Student: How does a small protein grip a surface where hydrophobic side chains mingle with histidines and charged groups? The target is a glycoside hydrolase family 2 domain-containing protein from Prevotellaceae, and the design is a 70-residue minibinder.

Target sequence: MALKLVPDMETWHADGKDLMHVHIYAVDKKGRRVLNVKDAKAFDKLTFTVKGDANIVAVDNGNIASDELHIGKIQLEKSIQRNLFQGSALVILRAGDKPGKIELSVAGEKMRAKKLVLNTK

Starting binder: GRYVDRKKVEEALSEYGKVVDYNDEYGAFRIKHKDVIVNVILYSEDRVSVHGPEPFDIDIDKLRELFEER

Here is the predicted structure of the unmutated complex.
């Protein structure tokens, strides 16, 4: 099994407030979405890391019962740990004010980091 | 600027599922649809997203229409 990272928007402005939404999906060998990731330890405690002039606002996996820092009063972070919930999560990034290259990395204990390169302008 | 009325958004989303959570910092509405949670983000007219564990057929352009001038 692997991760698939899908950015939602074509443009991302370096104005210190614009957001980018990145969908994170667990997929099987054929690229099909997998809902039951509890059987795959590779996706436990995924680490989400951002390099460049942007920060993580939230990693929102949709788990209503969780009191993790992905809903409510969120501090801007460069790195956050989260599990997937029902095979997915949504990463919300906020751009800084310097146009440039942003790299989102997602890594698990038993998987290589999956990387996504984004740009602000 | 432009904004969304939380109650109007919840009413518009009610045909898709029950809104069970809301976060105003990035405009997230969580909808329970069957046995899954779908995240609907209404941050600005240019930043509307739908995220869930499976494909979810919601009209993004119709959601953009919910933004109002004050």
């Amino acid at each position: 099994m692997a991760l698939k990272l899908v950015p939602d928007m074509e443009t991302w402005h370096a104005d210190g407030k614009d957001l980018m939404h990145v969908h994170i999906y667990a997929v099987d060998k054929k690229g099909r979405r997998v809902l039951n990731v509890k059987d795959a330890k590779a996706f436990d405690k995924l680490t989400f890391t951002v390099k460049g002039d942007a920060n993580i606002v939230a990693v929102d996996n949709g788990n209503i019962a969780s009191d993790e820092l992905h809903i409510g009063k969120i501090q801007l972070e460069k790195s956050i740990q989260r599990n997937l919930f029902q095979g997915s999560a949504l990463v919300i990034l906020r751009a800084g004010d310097k146009p440039g290259k942003i790299e989102l990395s997602v890594a698990g204990e038993k998987m290589r980091a999956k990387k996504l390169v984004l740009n602000t302008k | 600027g432009r904004y969304v009325d939380r109650k109007k958004v919840e009413e518009a989303l009610s045909e898709y599922g029950k809104v069970v959570d809301y976060n105003d910092e990035y405009g997230a509405f969580r909808i329970k649809h069957k046995d899954v949670i779908v995240n609907v983000i209404l941050y600005s007219e240019d930043r509307v997203s739908v995220h869930g564990p499976e494909p979810f057929d919601i009209d993004i352009d119709k959601l953009r229409e919910l933004f109002e001038e004050r």

Tutor: It has to bury the greasy patches while finding partners for the polar groups. Here the binder's Tyr26 lies against target Val57, Ala58, Ile71 and Ile92, its Arg30 and Arg47 pair with target Asp60 and Asp18 respectively, and its His51 hydrogen-bonds to target His23 and Ser88. All structures and outcomes here are computed predictions, not laboratory measurements.

Student: After p.Pro53Trp, does the binder attach better than the starting design?

Tutor: No, it is predicted to attach less well. The binder's loop proline rests against target Gln86, and its backbone hydrogen-bonds to target Arg33. Tryptophan gives no reliable binding arrangement, perhaps because the loop depends on proline's shape.

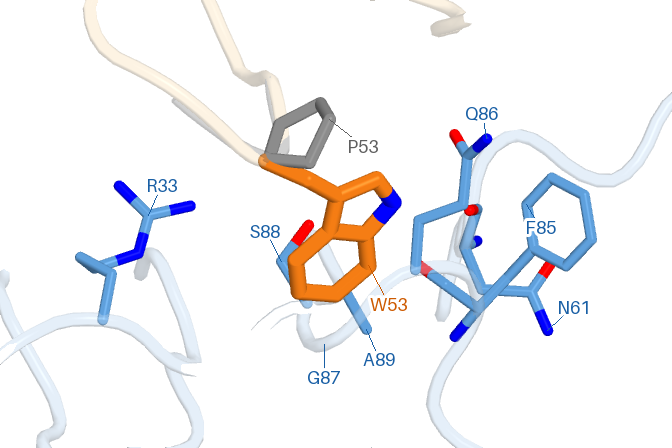
The p.Pro53Trp variant overlaid on the earlier pose, with the old side chain gray, the new one orange, and target residues including Arg33 and Gln86 blue. Each close-up shows one of several predicted models, with close polar atoms joined by dashes; some don't hold up in repeat predictions, and the text doesn't count them.

Student: How would p.Asp46Pro change the interaction?

Tutor: It is predicted to weaken it. Binder Asp46 only grazes target Met9, yet the variant cannot be placed with confidence. Proline may restrict the loop that positions neighboring binder Arg47.

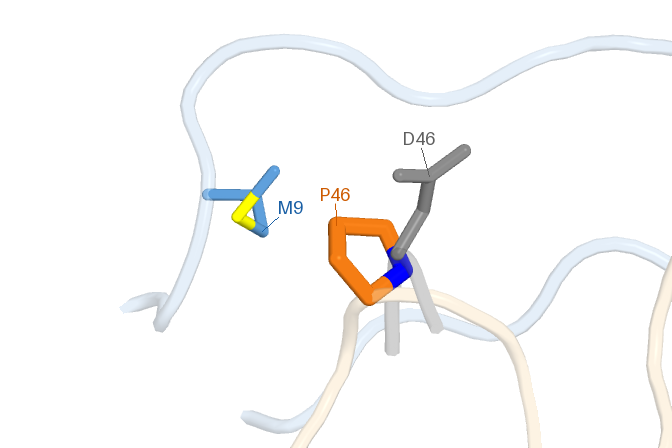
Binder p.Asp46Pro beside target Met9.

Student: Is p.Pro53Glu affinity-enhancing, affinity-reducing or neutral?

Tutor: Affinity-reducing, in the prediction. No dependable pose replaces the one touching target Arg33 and Gln86. Since both an aromatic and an acid lose here, proline's backbone constraint may be what matters.

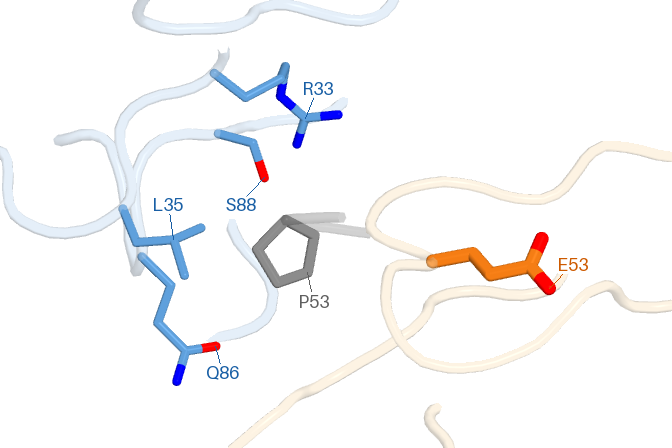
Binder p.Pro53Glu overlaid on the earlier pose, near target Arg33 and Gln86.

Student: Is p.Val36Glu expected to increase affinity?

Tutor: No, little change is expected. Either side chain on the binder's third strand merely brushes target Gln86. The starting design remains the running best.

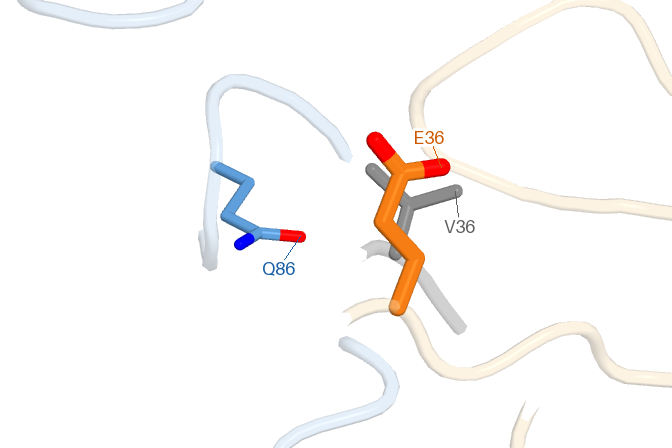
Binder p.Val36Glu beside target Gln86.

Student: Does the binder attach better after p.Pro55Asp?

Tutor: Yes, it is predicted to, and this becomes the running best. Neither residue at this loop position touches the target steadily, and binder Pro53 loses its packing against target Gln86, so contacts don't explain the gain.

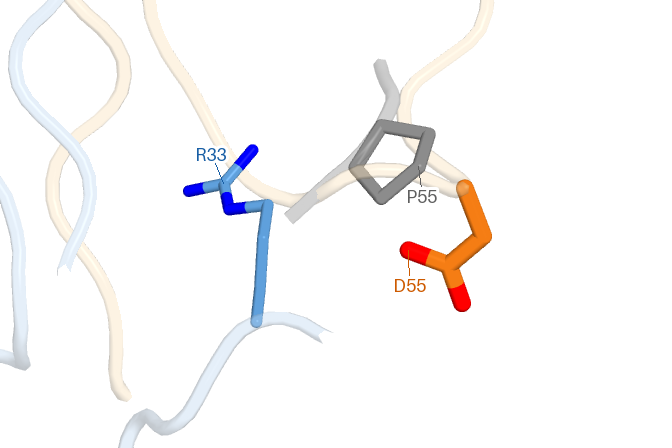
Binder p.Pro55Asp with target Arg33.

Student: With Asp55 carried forward, what would p.Tyr26Gln do to the interaction?

Tutor: It would greatly weaken the modelled interaction. The binder's loop tyrosine covers target Val57, Ala58 and Ile92, whereas glutamine leaves the placement uncertain. A smaller, polar amide probably cannot replace the ring on this hydrophobic patch.

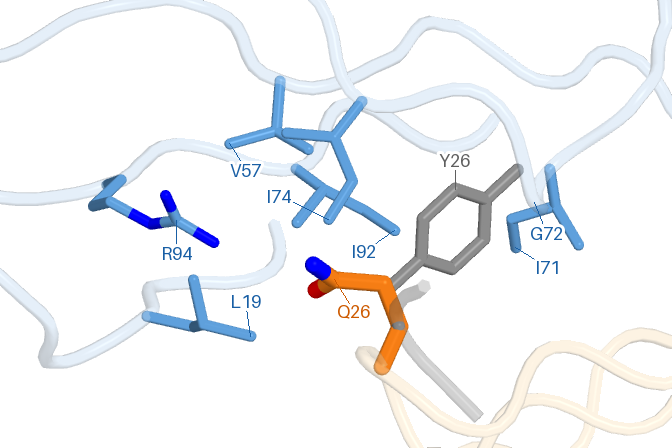
Binder p.Tyr26Gln among target Val57, Ile71 and Ile92.

Student: How would you classify p.Ser49Asn?

Tutor: As reducing predicted affinity. Serine, on the binder's fourth strand, hydrogen-bonds to target Asp8 and His21. Asparagine keeps those partners and adds target His23, but packs against Asp8 instead of His21, while binder His51 loses its bond to the backbone of target Ala89. The added bond may not repay that disturbance.

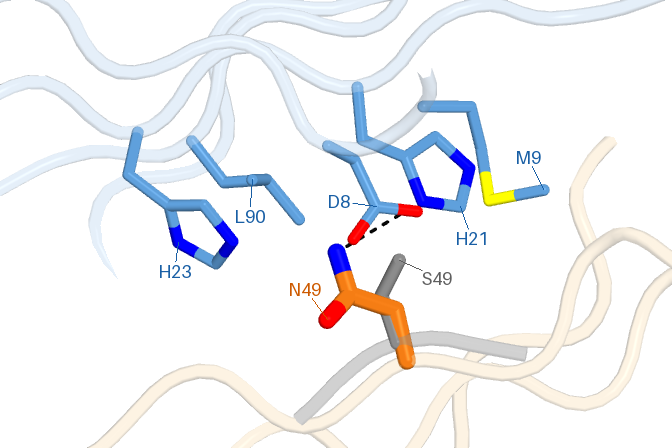
Binder p.Ser49Asn with target Asp8, His21 and His23.

Student: Should we expect higher affinity from p.Arg47Thr?

Tutor: No, a large decrease is expected. This fourth-strand arginine forms a salt bridge with target Asp18, lies against target Met9 and hydrogen-bonds to the target backbone at Thr11 and Leu19. Threonine presumably lacks the reach and charge, and no convincing complex emerges.

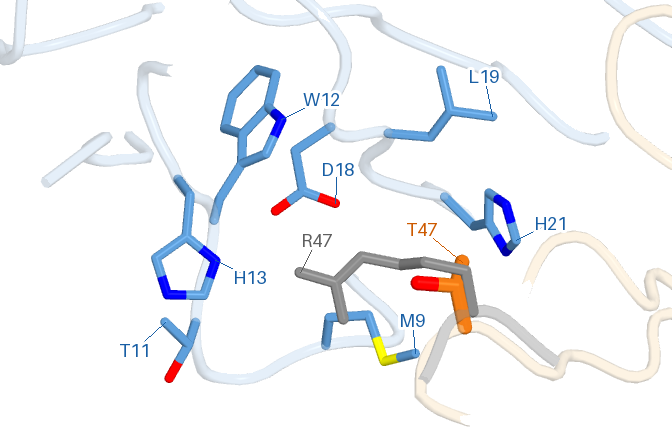
Binder p.Arg47Thr with target Met9, Thr11, Asp18 and Leu19.

Student: Does p.Ser49Lys make the binder attach better?

Tutor: No, predicted attachment is far poorer. Serine fits against target Asp8 and His21, while lysine yields no trustworthy pose despite the nearby acid. Together with asparagine, this suggests limited room.

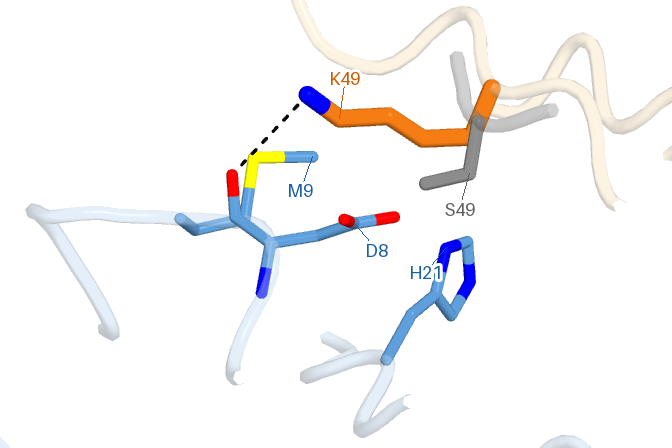
Binder p.Ser49Lys with target Asp8, Met9 and His21.

Student: How would p.Val20Phe affect the interaction?

Tutor: It is predicted to weaken it. Both side chains touch target Ile64 from the binder's first strand, so the contacts leave the loss unexplained.

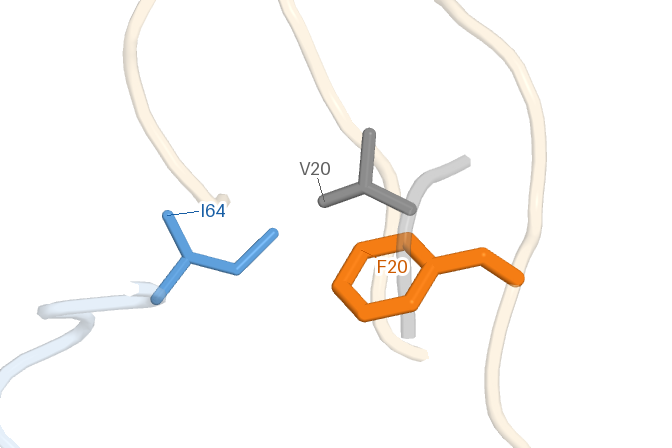
Binder p.Val20Phe beside target Ile64.

Student: Does p.Ile41Ala count as enhancing, reducing or neutral?

Tutor: Strongly affinity-enhancing in the prediction, making it the running best. Isoleucine on the binder's third strand presses against target His21 and Leu90; alanine scarcely reaches His21, and the binder shifts. Its Tyr26 gains a backbone hydrogen bond to target His21 and packing against target Asp60, while its Val36 trades target Gln86 for Gly62. Binder Arg47 loses its bonds to target Thr11 and Asp18. Removing bulk may allow a better overall fit that outweighs those losses.

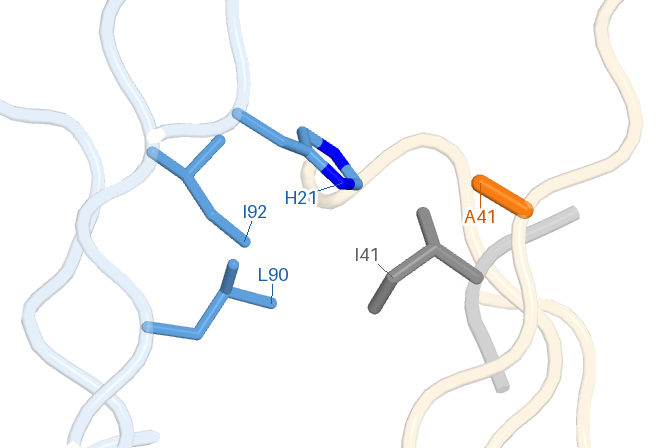
Binder p.Ile41Ala with target His21, Leu90 and Ile92.

Student: On top of Ala41 and Asp55, is p.Tyr22Ile expected to raise affinity?

Tutor: No, a large drop is expected. Binder Tyr22 has no persistent target contact, yet isoleucine leaves the pose unresolved. The tyrosine might support the binder's own fold from the first strand, but interface contacts offer no explanation.

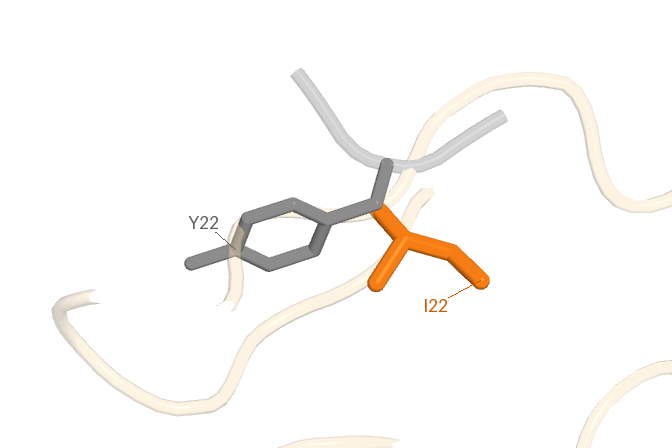
Binder p.Tyr22Ile overlaid on the earlier pose, with no target residue close enough to draw.

Student: Is attachment better after p.Tyr26Leu?

Tutor: No, it is predicted to be worse. Leucine keeps target Ile92 but exchanges the tyrosine's contacts with target His21, Ala58 and Asp60 for Leu19 and Ile74. The binder shifts, and its Val36 leaves target Gly62 and Phe85. Hydrophobicity alone seems insufficient here.

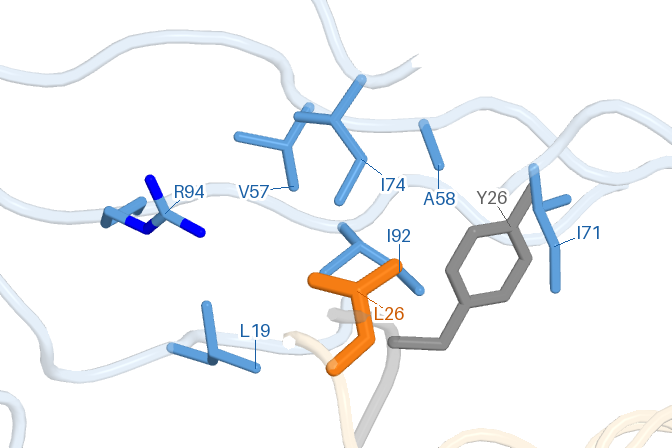
Binder p.Tyr26Leu among target Leu19, Ala58, Ile74 and Ile92.

Student: What would p.Arg47Met do to the interaction?

Tutor: It would sharply weaken predicted binding. In the running best, binder Arg47 only leans on target Met9, which methionine might seem able to do, yet the variant has no reliable placement. As with threonine, losing the charged, hydrogen-bonding tip may be the cause.

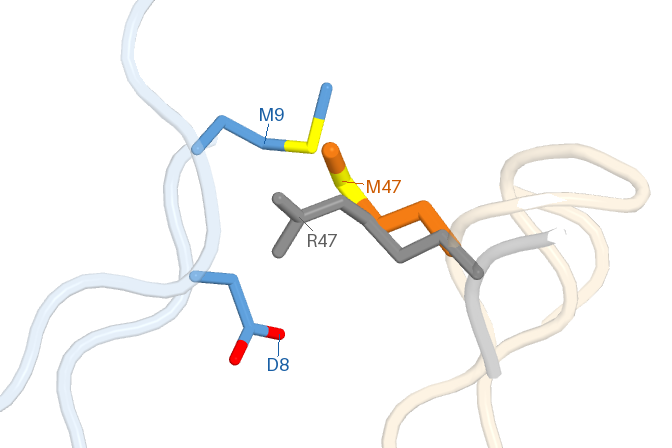
Binder p.Arg47Met overlaid on the earlier pose, near target Asp8 and Met9.

Student: Which class does p.Tyr43Phe fall into?

Tutor: Affinity-enhancing, as computed, so this step gives a new running best. The third-strand tyrosine hydrogen-bonds to target Asp8 and packs against Asp8 and Met9; without the hydroxyl, the ring lies on target Leu19 and His21. Binder Ser49 loses its bond to Asp8, but binder Arg47 gains salt bridges to target Asp8 and Asp18 and a bond to the Leu19 backbone. Removing the hydroxyl may free Asp8 for the arginine.

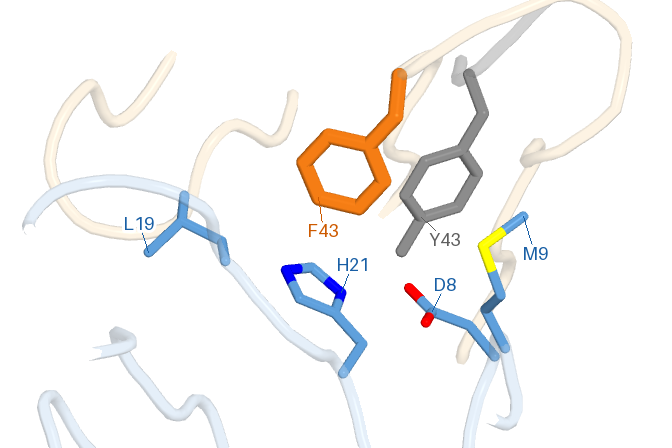
Binder p.Tyr43Phe with target Asp8, Met9, Leu19 and His21.

Student: With Phe43 kept, is p.Tyr26Leu expected to increase affinity?

Tutor: No, a large decrease is expected. Leucine touches target Leu19, Ile71 and Ile74 in place of His21, Ala58, Asp60 and Ile92. Binder Phe43 also leaves target His21, and binder Arg47 loses target Asp8, suggesting that the tyrosine helps align the wider interface.

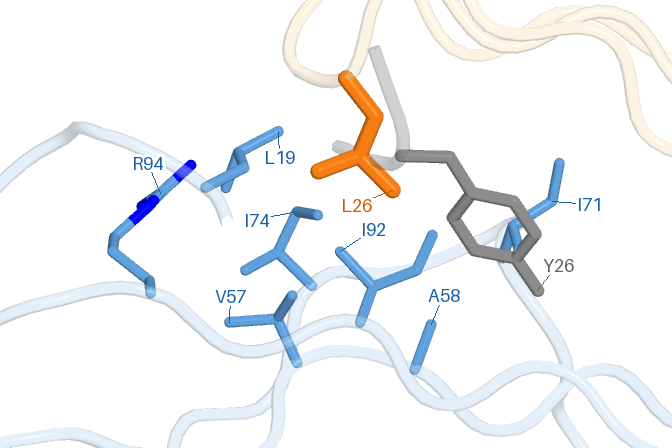
Binder p.Tyr26Leu among target Leu19, Ile71, Ile74 and Ile92.

Student: Does the binder hold on better with p.Gly27Tyr?

Tutor: No, its predicted hold is far weaker. Glycine on the binder's second strand just skims target Leu19. The new tyrosine finds no lasting contact, while binder Tyr26 leaves target His21, Ala58 and Asp60 for Leu19. Added bulk or altered backbone geometry probably dislodges it.

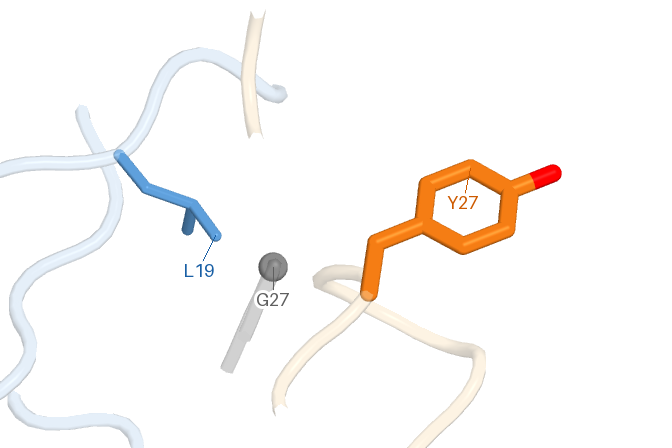
Binder p.Gly27Tyr with target Leu19.

Student: How would p.Tyr26Arg alter the interaction?

Tutor: It is predicted to weaken it greatly. Tyrosine nestles against target Ala58, Asp60 and Ile92, whereas arginine gives no credible pose, although it could in principle pair with Asp60. Glutamine, leucine and arginine all point toward a need for the flat aromatic ring.

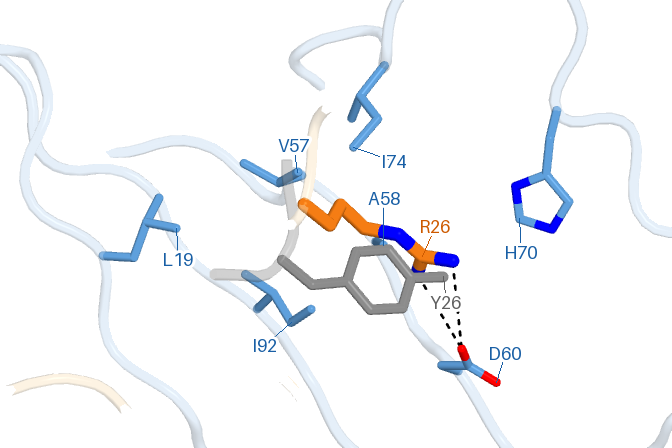
Binder p.Tyr26Arg with target Ala58, Asp60 and Ile92.

Student: Which design is best overall?

Tutor: The one carrying p.Ile41Ala/p.Tyr43Phe/p.Pro55Asp. It is predicted to bind far better than the start, with a confidently modelled interface.

Final binder: GRYVDRKKVEEALSEYGKVVDYNDEYGAFRIKHKDVIVNVALFSEDRVSVHGPEDFDIDIDKLRELFEER

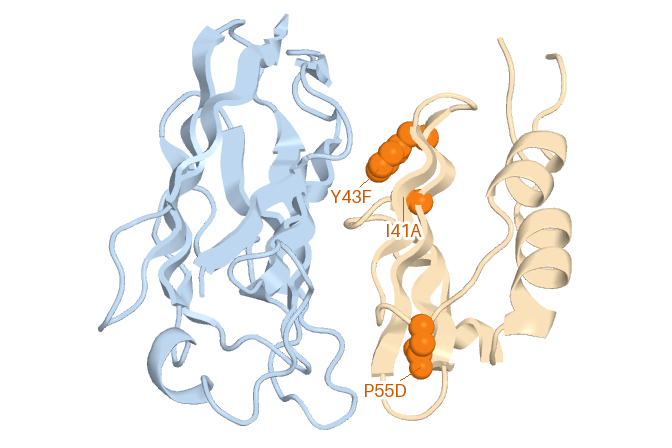
The final complex, with the target pale blue, the binder pale orange, and the side chains of p.Ile41Ala/p.Tyr43Phe/p.Pro55Asp as orange spheres.

Student: What does this target want from a binder?

Tutor: The predictions favor an aromatic Tyr26 over target Ala58, Asp60 and Ile92, and a long, positive Arg47 reaching target Asp8 and Asp18. Around target His21, they favor small side chains at binder Ala41 and Ser49, with the nonpolar ring of binder Phe43 also covering target Leu19. In the binder's loop, they prefer Pro53 and Asp55.

Other contacts carry the modelled interface but are untested by mutation: binder Arg30 and Asn39 engage target Asp60, binder Ile37 meets target Gly62 and Ile64, and binder His51 hydrogen-bonds to target His23 and Ser88.

The predictions disfavor the tested replacements for binder Tyr26 and Arg47, added bulk at binder positions 20, 27 and 49, and proline at 46. They also favor keeping binder Tyr22, a reminder that a residue without steady target contact is not necessarily free to change.